Editing a nanobody against a hemerythrin-like protein

The target was a hemerythrin-like domain-containing protein from Betaproteobacteria.

Target sequence: MIEWTPALSTGVALLDEHHKAIFQWLAELESATIDERTLFGVYAITRLKHYMREHFAAEEALMKAAGYPDLAAHMAEHAEFRAKLAELQLKSIGQDISIDTVRFLRGWLTNHISKTDMAYVPYLKS

Starting nanobody, numbered sequentially along the chain: QVQLVESGGGLVQAGGSLRLSCAASGFTISNYDTAWFRRAPGKEREFVAAIFRDGDNTYYADSVKGRFTISRDHAKNTVSLQMNSLRPEDTAVYYCAAAKKPSLLPGRSSKWDYWGQGTRVTVSA

Folding the sequences together gives this model.
Amino acid sequence: MIEWTPALSTGVALLDEHHKAIFQWLAELESATIDERTLFGVYAITRLKHYMREHFAAEEALMKAAGYPDLAAHMAEHAEFRAKLAELQLKSIGQDISIDTVRFLRGWLTNHISKTDMAYVPYLKS
Amino acid sequence: QVQLVESGGGLVQAGGSLRLSCAASGFTISNYDTAWFRRAPGKEREFVAAIFRDGDNTYYADSVKGRFTISRDHAKNTVSLQMNSLRPEDTAVYYCAAAKKPSLLPGRSSKWDYWGQGTRVTVSA
Repeated sequence: MIEWTPALSTGVALLDEHHKAIFQWLAELESATIDERTLFGVYAITRLKHYMREHFAAEEALMKAAGYPDLAAHMAEHAEFRAKLAELQLKSIGQDISIDTVRFLRGWLTNHISKTDMAYVPYLKS
Repeated sequence: QVQLVESGGGLVQAGGSLRLSCAASGFTISNYDTAWFRRAPGKEREFVAAIFRDGDNTYYADSVKGRFTISRDHAKNTVSLQMNSLRPEDTAVYYCAAAKKPSLLPGRSSKWDYWGQGTRVTVSA
């Protein structure tokens, strides 16, 4: 399981708090029992969708203010994930979160935070 | 110095209603997730309902959905649980809880940082 480490810091406290929460949530989902996924699956996806919307908006605002040259590509990646979360939300109605869903969320979010987000960090610090 | 103090418990007949209240001090509930849990005699503590900082969105355990309503009064810094259509199986000690860090699995009591002392609800047949 990948955890947040100081090497992943964006230099912006708000974004780092968001990223830490995301890693905590991924660990929660990975350790979830079948009963927990059944009882809280719809809630989990819904809450993740809301949280990611606020997080992406904060990132995009900071990238825009910094003049980050790849903002449009980064925003497109955010839009793709938001669309996938909406799809997963619909699938979670009446069902638990599947293991495939947990694997997708982990892979996408860890890669996005550890690679795609790191590209903007030099622009925020300068 | 965070405190949560529940009130409003008591004895009620099946089909009746009660309103529980939880007064928060030492923190602003707007910045926390808040929830109600309950513990029936001889059973584990179980999730009842939560109201979350993000837009005051709510979530209910299936056993209480449609009968219980959780709400917050940000001006009074209180969380409430309106319990309607009470059944004997709702008999329990009800606990107010708060968490600074949001969780995707609210049923895990270890994820809640602060707890009240509980208020007892007894529903007679």

All structures and binding effects described here were predicted by computation, not measured in an experiment.

Trial 1 changed the binder from N to M at position 57 in CDR2 and from S to Y at position 103 in CDR3. N57 had only grazed target H50, while S103 hydrogen-bonded to target E28 and, through the backbone, to target R47. The pair was predicted to be neutral, so the starting design was retained. M57 lay against target R47 and H50, and Y103 against target Q24 and E28. The added packing may have offset the lost hydrogen bond to E28.

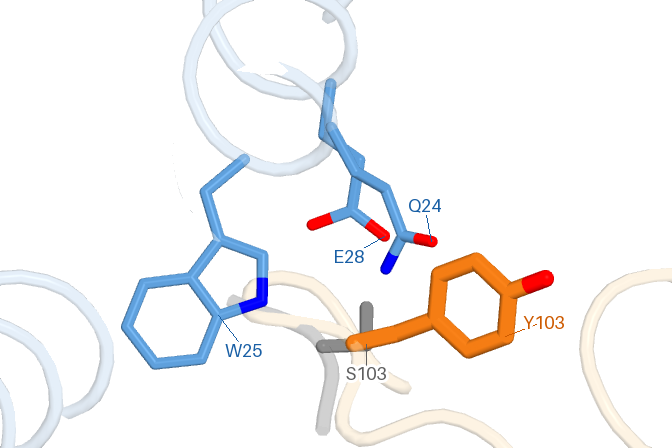
S to Y at position 103, with the old side chain in gray, the new one in orange and target Q24, W25 and E28 in blue. Here and below, any dashes link polar atoms that lie close in one sampled model; only those that persist from model to model count as bonds in the text.

Trial 2 combined R to N at position 53 in CDR2 with S to A at position 103. R53 had placed a positive charge near target R47, and S103 had bonded to target E28 and R47. Predicted affinity decreased, and the edits were dropped. Both new residues made little contact. Losing the serine's hydrogen bonds perhaps cost more than relieving the charge repulsion saved.

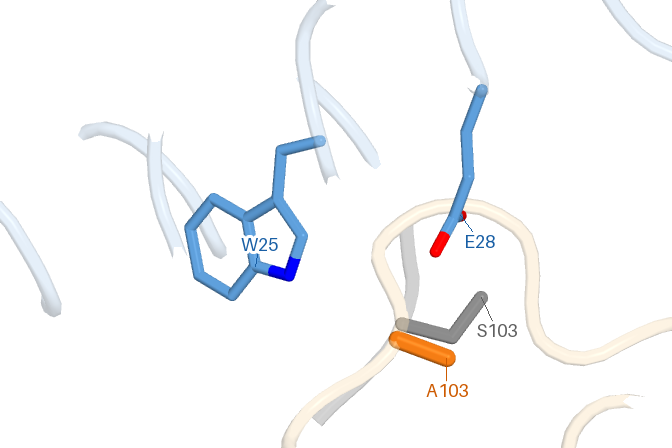
S to A at position 103, beside target W25 and E28.

Trial 3 introduced F to W at position 52 in CDR2 and P to I at position 106 in CDR3. F52 had rested on target R47, and P106 on target F40. The modelled interaction got stronger, making this the best design so far. W52 spread across target Y43, T46, R47 and H50, and I106 reached target Y43 as well as F40. Broader packing plausibly outweighed the loss of the binder's D54 salt bridge and S103 backbone bond to target R47, although neither edit was tested alone.

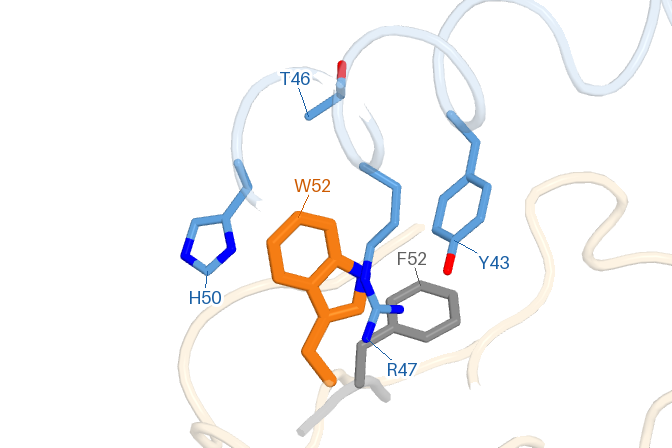
F to W at position 52, with target Y43, T46, R47 and H50.

Trial 4 made one edit in CDR2, Y to M at position 59, where the tyrosine leaned on target Y43. It was predicted to be deleterious and was discarded. M59 touched target F40 and Y43, but binder I106 lost its contact with Y43. A flexible chain may have suited this aromatic patch less well than a flat ring.

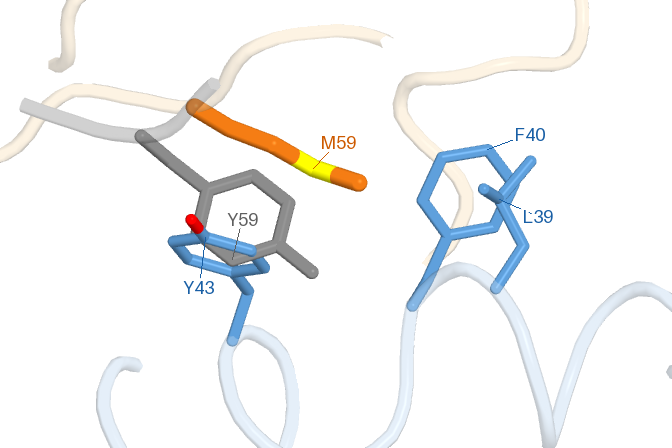
Y to M at position 59, near target L39, F40 and Y43.

Trial 5 paired T to M at position 34 in CDR1 with Y to F at position 59. T34 had no lasting contact with the target, and Y59 lay against target Y43. Predicted affinity increased, and both edits were carried forward. F59 packed against target F40 and Y43, while M34 still made no consistent contact. Keeping the ring without its polar hydroxyl may have suited the hydrophobic patch, but an indirect contribution from M34 could not be excluded.

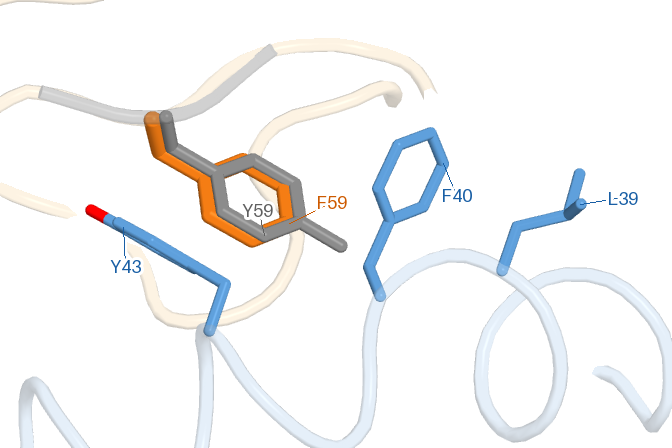
Y to F at position 59, near target L39, F40 and Y43.

Trial 6 tried W to L at position 52 with F to Y at position 59. W52 had covered target Y43, T46, R47 and H50, and F59 had met target F40 and Y43. The modelled interaction became much weaker, and neither edit was kept. L52 reached only target R47, and Y59 only target Y43. Reduced packing at both sites was the likely cause, and the return of the binder's D54 salt bridge and S103 backbone bond to target R47 did not compensate.

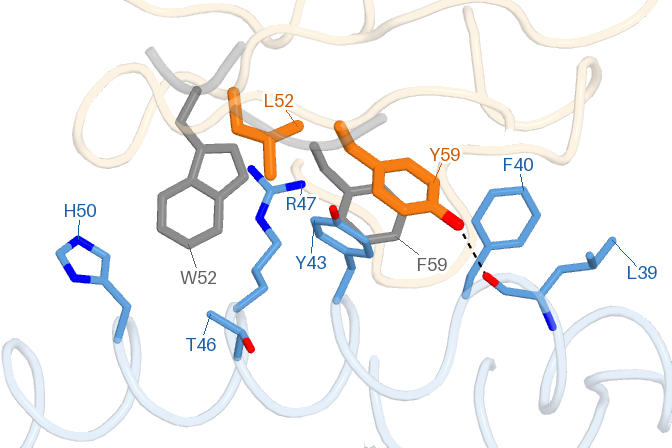
W to L at position 52 and F to Y at position 59, with target F40, Y43, T46, R47 and H50.

Trial 7 brought together W to I at position 52 and K to N at position 111 in CDR3. The tryptophan had lain along the target helix from Y43 to H50, and K111 had formed a salt bridge with target E28. Predicted affinity fell sharply, so the best design so far stood. I52 retained only target R47, and the uncharged N111 scarcely reached target E28. A smaller side chain again seemed unable to replace the broad indole ring, though the lost salt bridge could also have mattered.

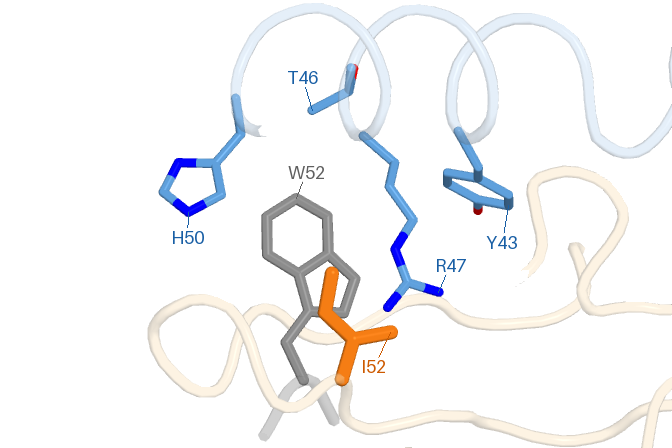
W to I at position 52, with target Y43, T46, R47 and H50.

Trial 8 made the edits D to E at position 33 in CDR1 and L to F at position 104 in CDR3. D33 had formed a salt bridge with target R47, while L104 nestled among target W25, L29, A44 and R47. Together they were predicted to be strongly deleterious and were set aside. E33 preserved the bridge, and F104 exchanged target L29 for L48. Binder P102 stopped packing against target W25, and binder K111 lost target E28. The bulkier ring may have displaced the loop, although the longer acid could have contributed.

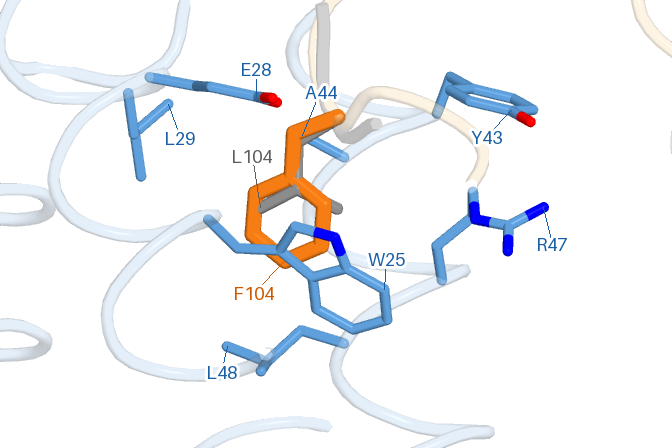
L to F at position 104, among target W25, L29, A44, R47 and L48.

Trial 9 changed R to G at position 108, a CDR3 site that had formed a salt bridge with target E36. The modelled interaction got weaker, and the arginine stayed. Glycine hardly touched E36, and new packing elsewhere did not make up the difference. The missing charge pair was the simplest explanation, with greater loop flexibility another possibility.

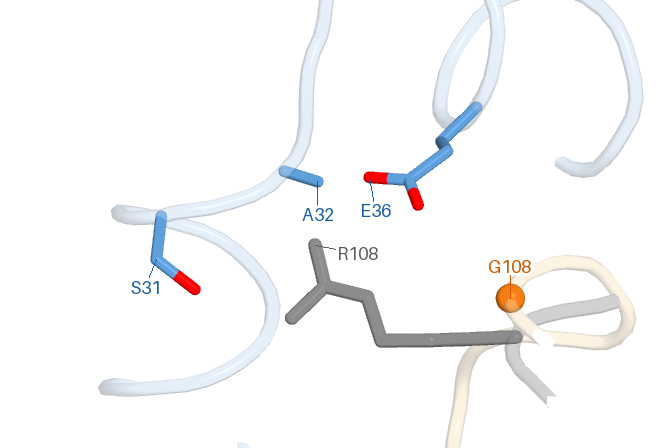
R to G at position 108, beside target S31, A32 and E36.

Trial 10 altered CDR3 with P to I at position 102 and L to W at position 104. P102 had packed against target W25 and R47, with a backbone hydrogen bond to W25, and L104 had sat among target W25, L29, A44 and R47. A large decrease in predicted affinity followed, and the edits were dropped. I102 gave up target W25 and lay against A21, R47 and Y51. W104 gained packing with target E28, A32 and F40 but left R47, while binder W52 lost target H50. The larger residues found new partners, apparently at the expense of the original fit.

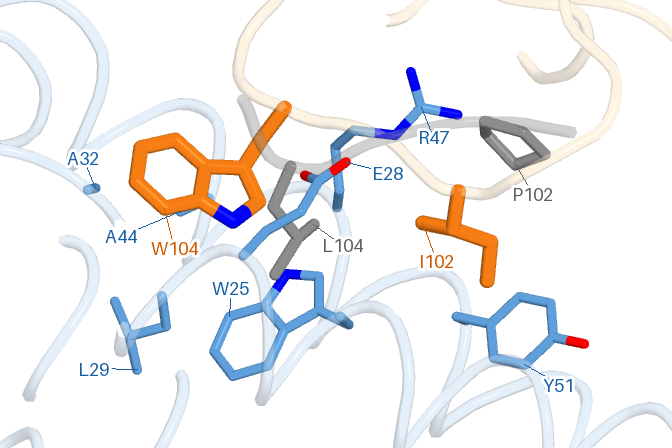
L to W at position 104 and P to I at position 102, with target W25, E28, L29, A32, A44, R47 and Y51.

Trial 11 restored two starting residues, through W to F at position 52 and I to P at position 106. W52 had contacted target Y43, T46, R47 and H50, and I106 target F40 and Y43. The reversal was predicted to be strongly deleterious and was not adopted. F52 held target Y43 and R47 but missed T46 and H50, whereas P106 kept the isoleucine's partners. That suggested the smaller ring as a cause, without ruling out the proline.

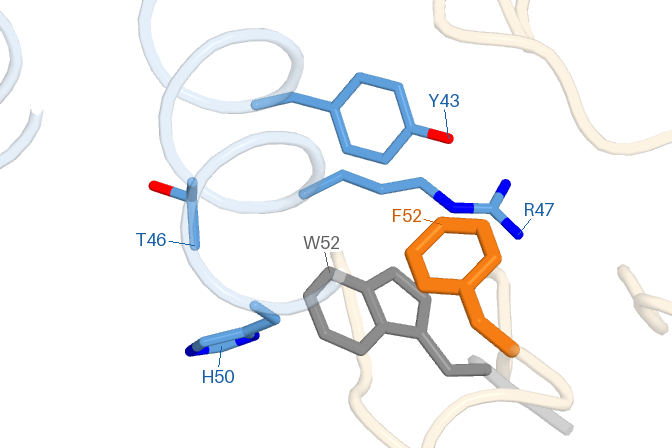
W to F at position 52, with target Y43, T46, R47 and H50.

Trial 12 edited neighbours in CDR3, with L to R at position 105 and I to Y at position 106. L105 had rested against target E28, and I106 against target F40 and Y43. The modelled interaction weakened greatly, leaving the best design so far unchanged. R105 hydrogen-bonded to target S31, formed a salt bridge with E36 and touched F40, but Y106 only brushed target L39 and Y43. The binder shifted, separating its framework F47 from target F40 and its P102 from target W25. The new polar contacts probably could not repay that disruption.

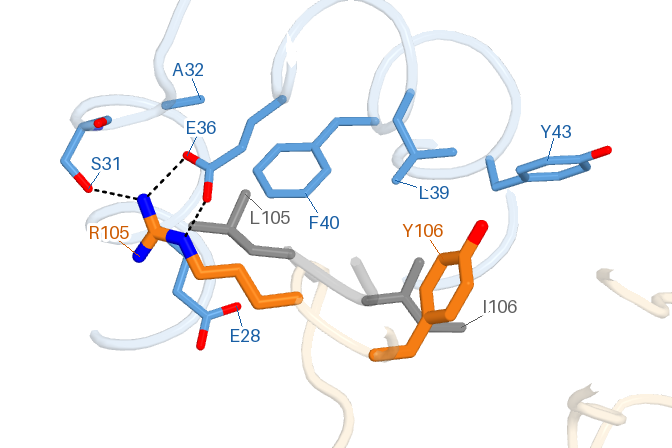
L to R at position 105 and I to Y at position 106, with target E28, S31, E36, L39, F40 and Y43.

Trial 13 combined F to Y at position 59 with P to G at position 102. F59 had touched target F40 and Y43, and P102 target W25 and R47. Predicted affinity dropped steeply, and both edits were discarded. Y59 kept only target Y43, binder F47 lost target F40, and G102 made only faint contact, with no hydrogen bond to target W25. A looser CDR3 and poorer coverage of F40 were both plausible causes.

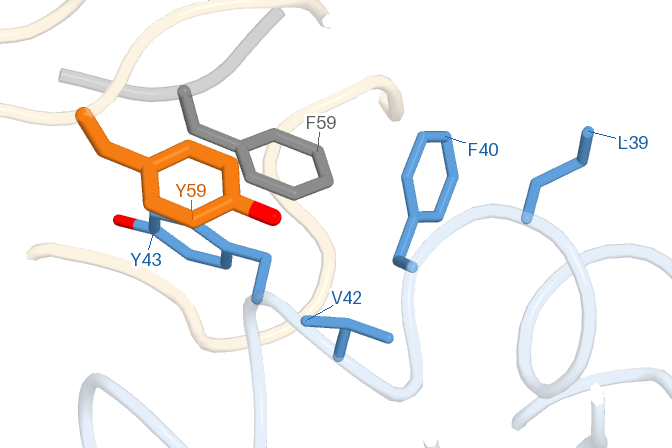
F to Y at position 59, near target L39, F40, V42 and Y43.

Trial 14 tested L to M at position 104 alone, where leucine fitted among target W25, L29, A44 and R47. The edit was predicted to be deleterious, so leucine remained. M104 kept all those partners and added target L48, while binder K111 stopped packing against target E28. The contacts did not clearly explain the result, though the compact, branched leucine may have matched the site better.

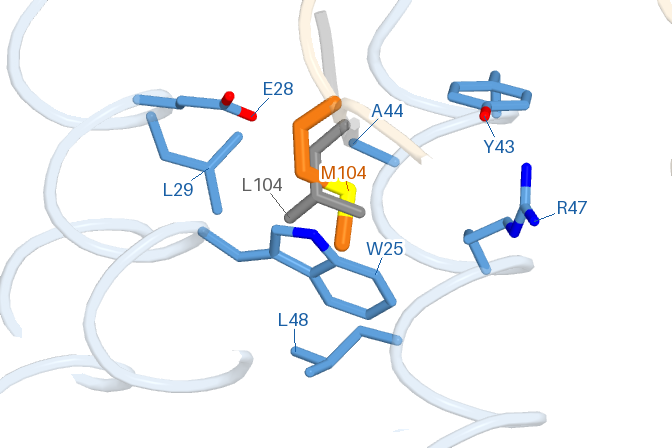
L to M at position 104, among target W25, L29, A44, R47 and L48.

Trial 15 changed P to D at position 102, replacing the proline that lay against target W25 and R47. The modelled interaction got far weaker, and the edit was dropped. D102 gained a salt bridge with target R47 and still touched W25, but its backbone hydrogen bond to W25 disappeared. The isoleucine and glycine variants had lost that bond too, suggesting that proline held the backbone in a useful shape.

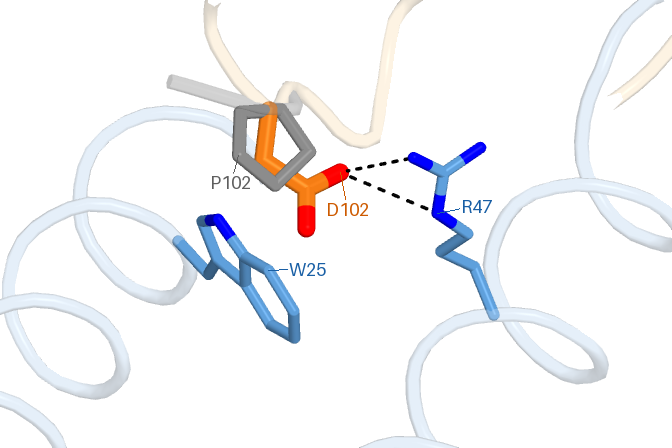
P to D at position 102, beside target W25 and R47.

Trial 16 introduced A to P at position 99 in CDR3, where alanine had no persistent contact with the target. This was predicted to be beneficial, and it became the best design so far. P99 made no regular contact either, but binder P102 gained a backbone hydrogen bond to target Q24 and kept the one to W25, while giving up its packing there. The effect was probably indirect, perhaps a stiffening of the loop in its bound shape.

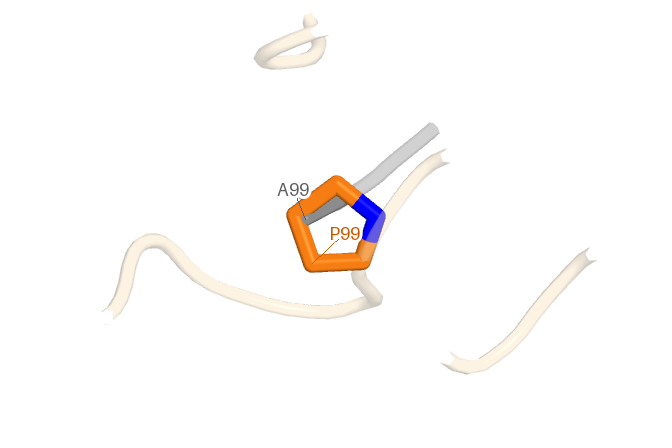
A to P at position 99, with no target residue near enough to be drawn.

The overall best design came from trial 16. It carried T to M at position 34, F to W at position 52, Y to F at position 59, A to P at position 99 and P to I at position 106. Its predicted affinity was far higher than that of the starting design, and its interface was modelled with confidence.

Final sequence: QVQLVESGGGLVQAGGSLRLSCAASGFTISNYDMAWFRRAPGKEREFVAAIWRDGDNTFYADSVKGRFTISRDHAKNTVSLQMNSLRPEDTAVYYCAAPKKPSLLIGRSSKWDYWGQGTRVTVSA

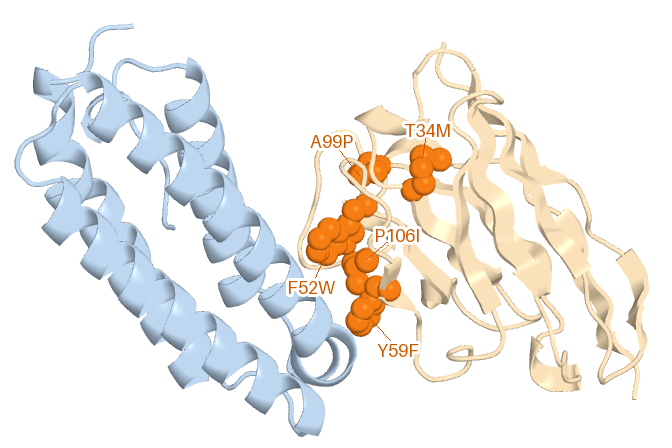
The whole final complex, with the target in pale blue, the binder in pale orange and the side chains that differ from the start as orange spheres.

Against this target, the predictions favored broad hydrophobic packing along the helix bearing F40, Y43, T46, R47 and H50. The binder supplied it with a large aromatic ring at position 52, phenylalanines at 47 and 59, and isoleucine at 106. In CDR3, the predictions favored leucine at 104 for the site lined by target W25, L29, A44 and R47, and prolines at 99 and 102, probably to shape the loop. Around this core, the preferred design paired binder D33 with target R47, binder R108 with target E36, and binder S103 and K111 with target E28.

The predictions argued against methionine at binder position 59 or 104, replacing the proline at 102, and removing the arginine at 108. They also disfavored smaller side chains at 52, tyrosine at 59, aromatic rings at 104 and bulkier residues at 105 and 106, although that evidence came from paired edits. An extra salt bridge did not raise predicted affinity when it came at the cost of the existing packing or backbone hydrogen bonds.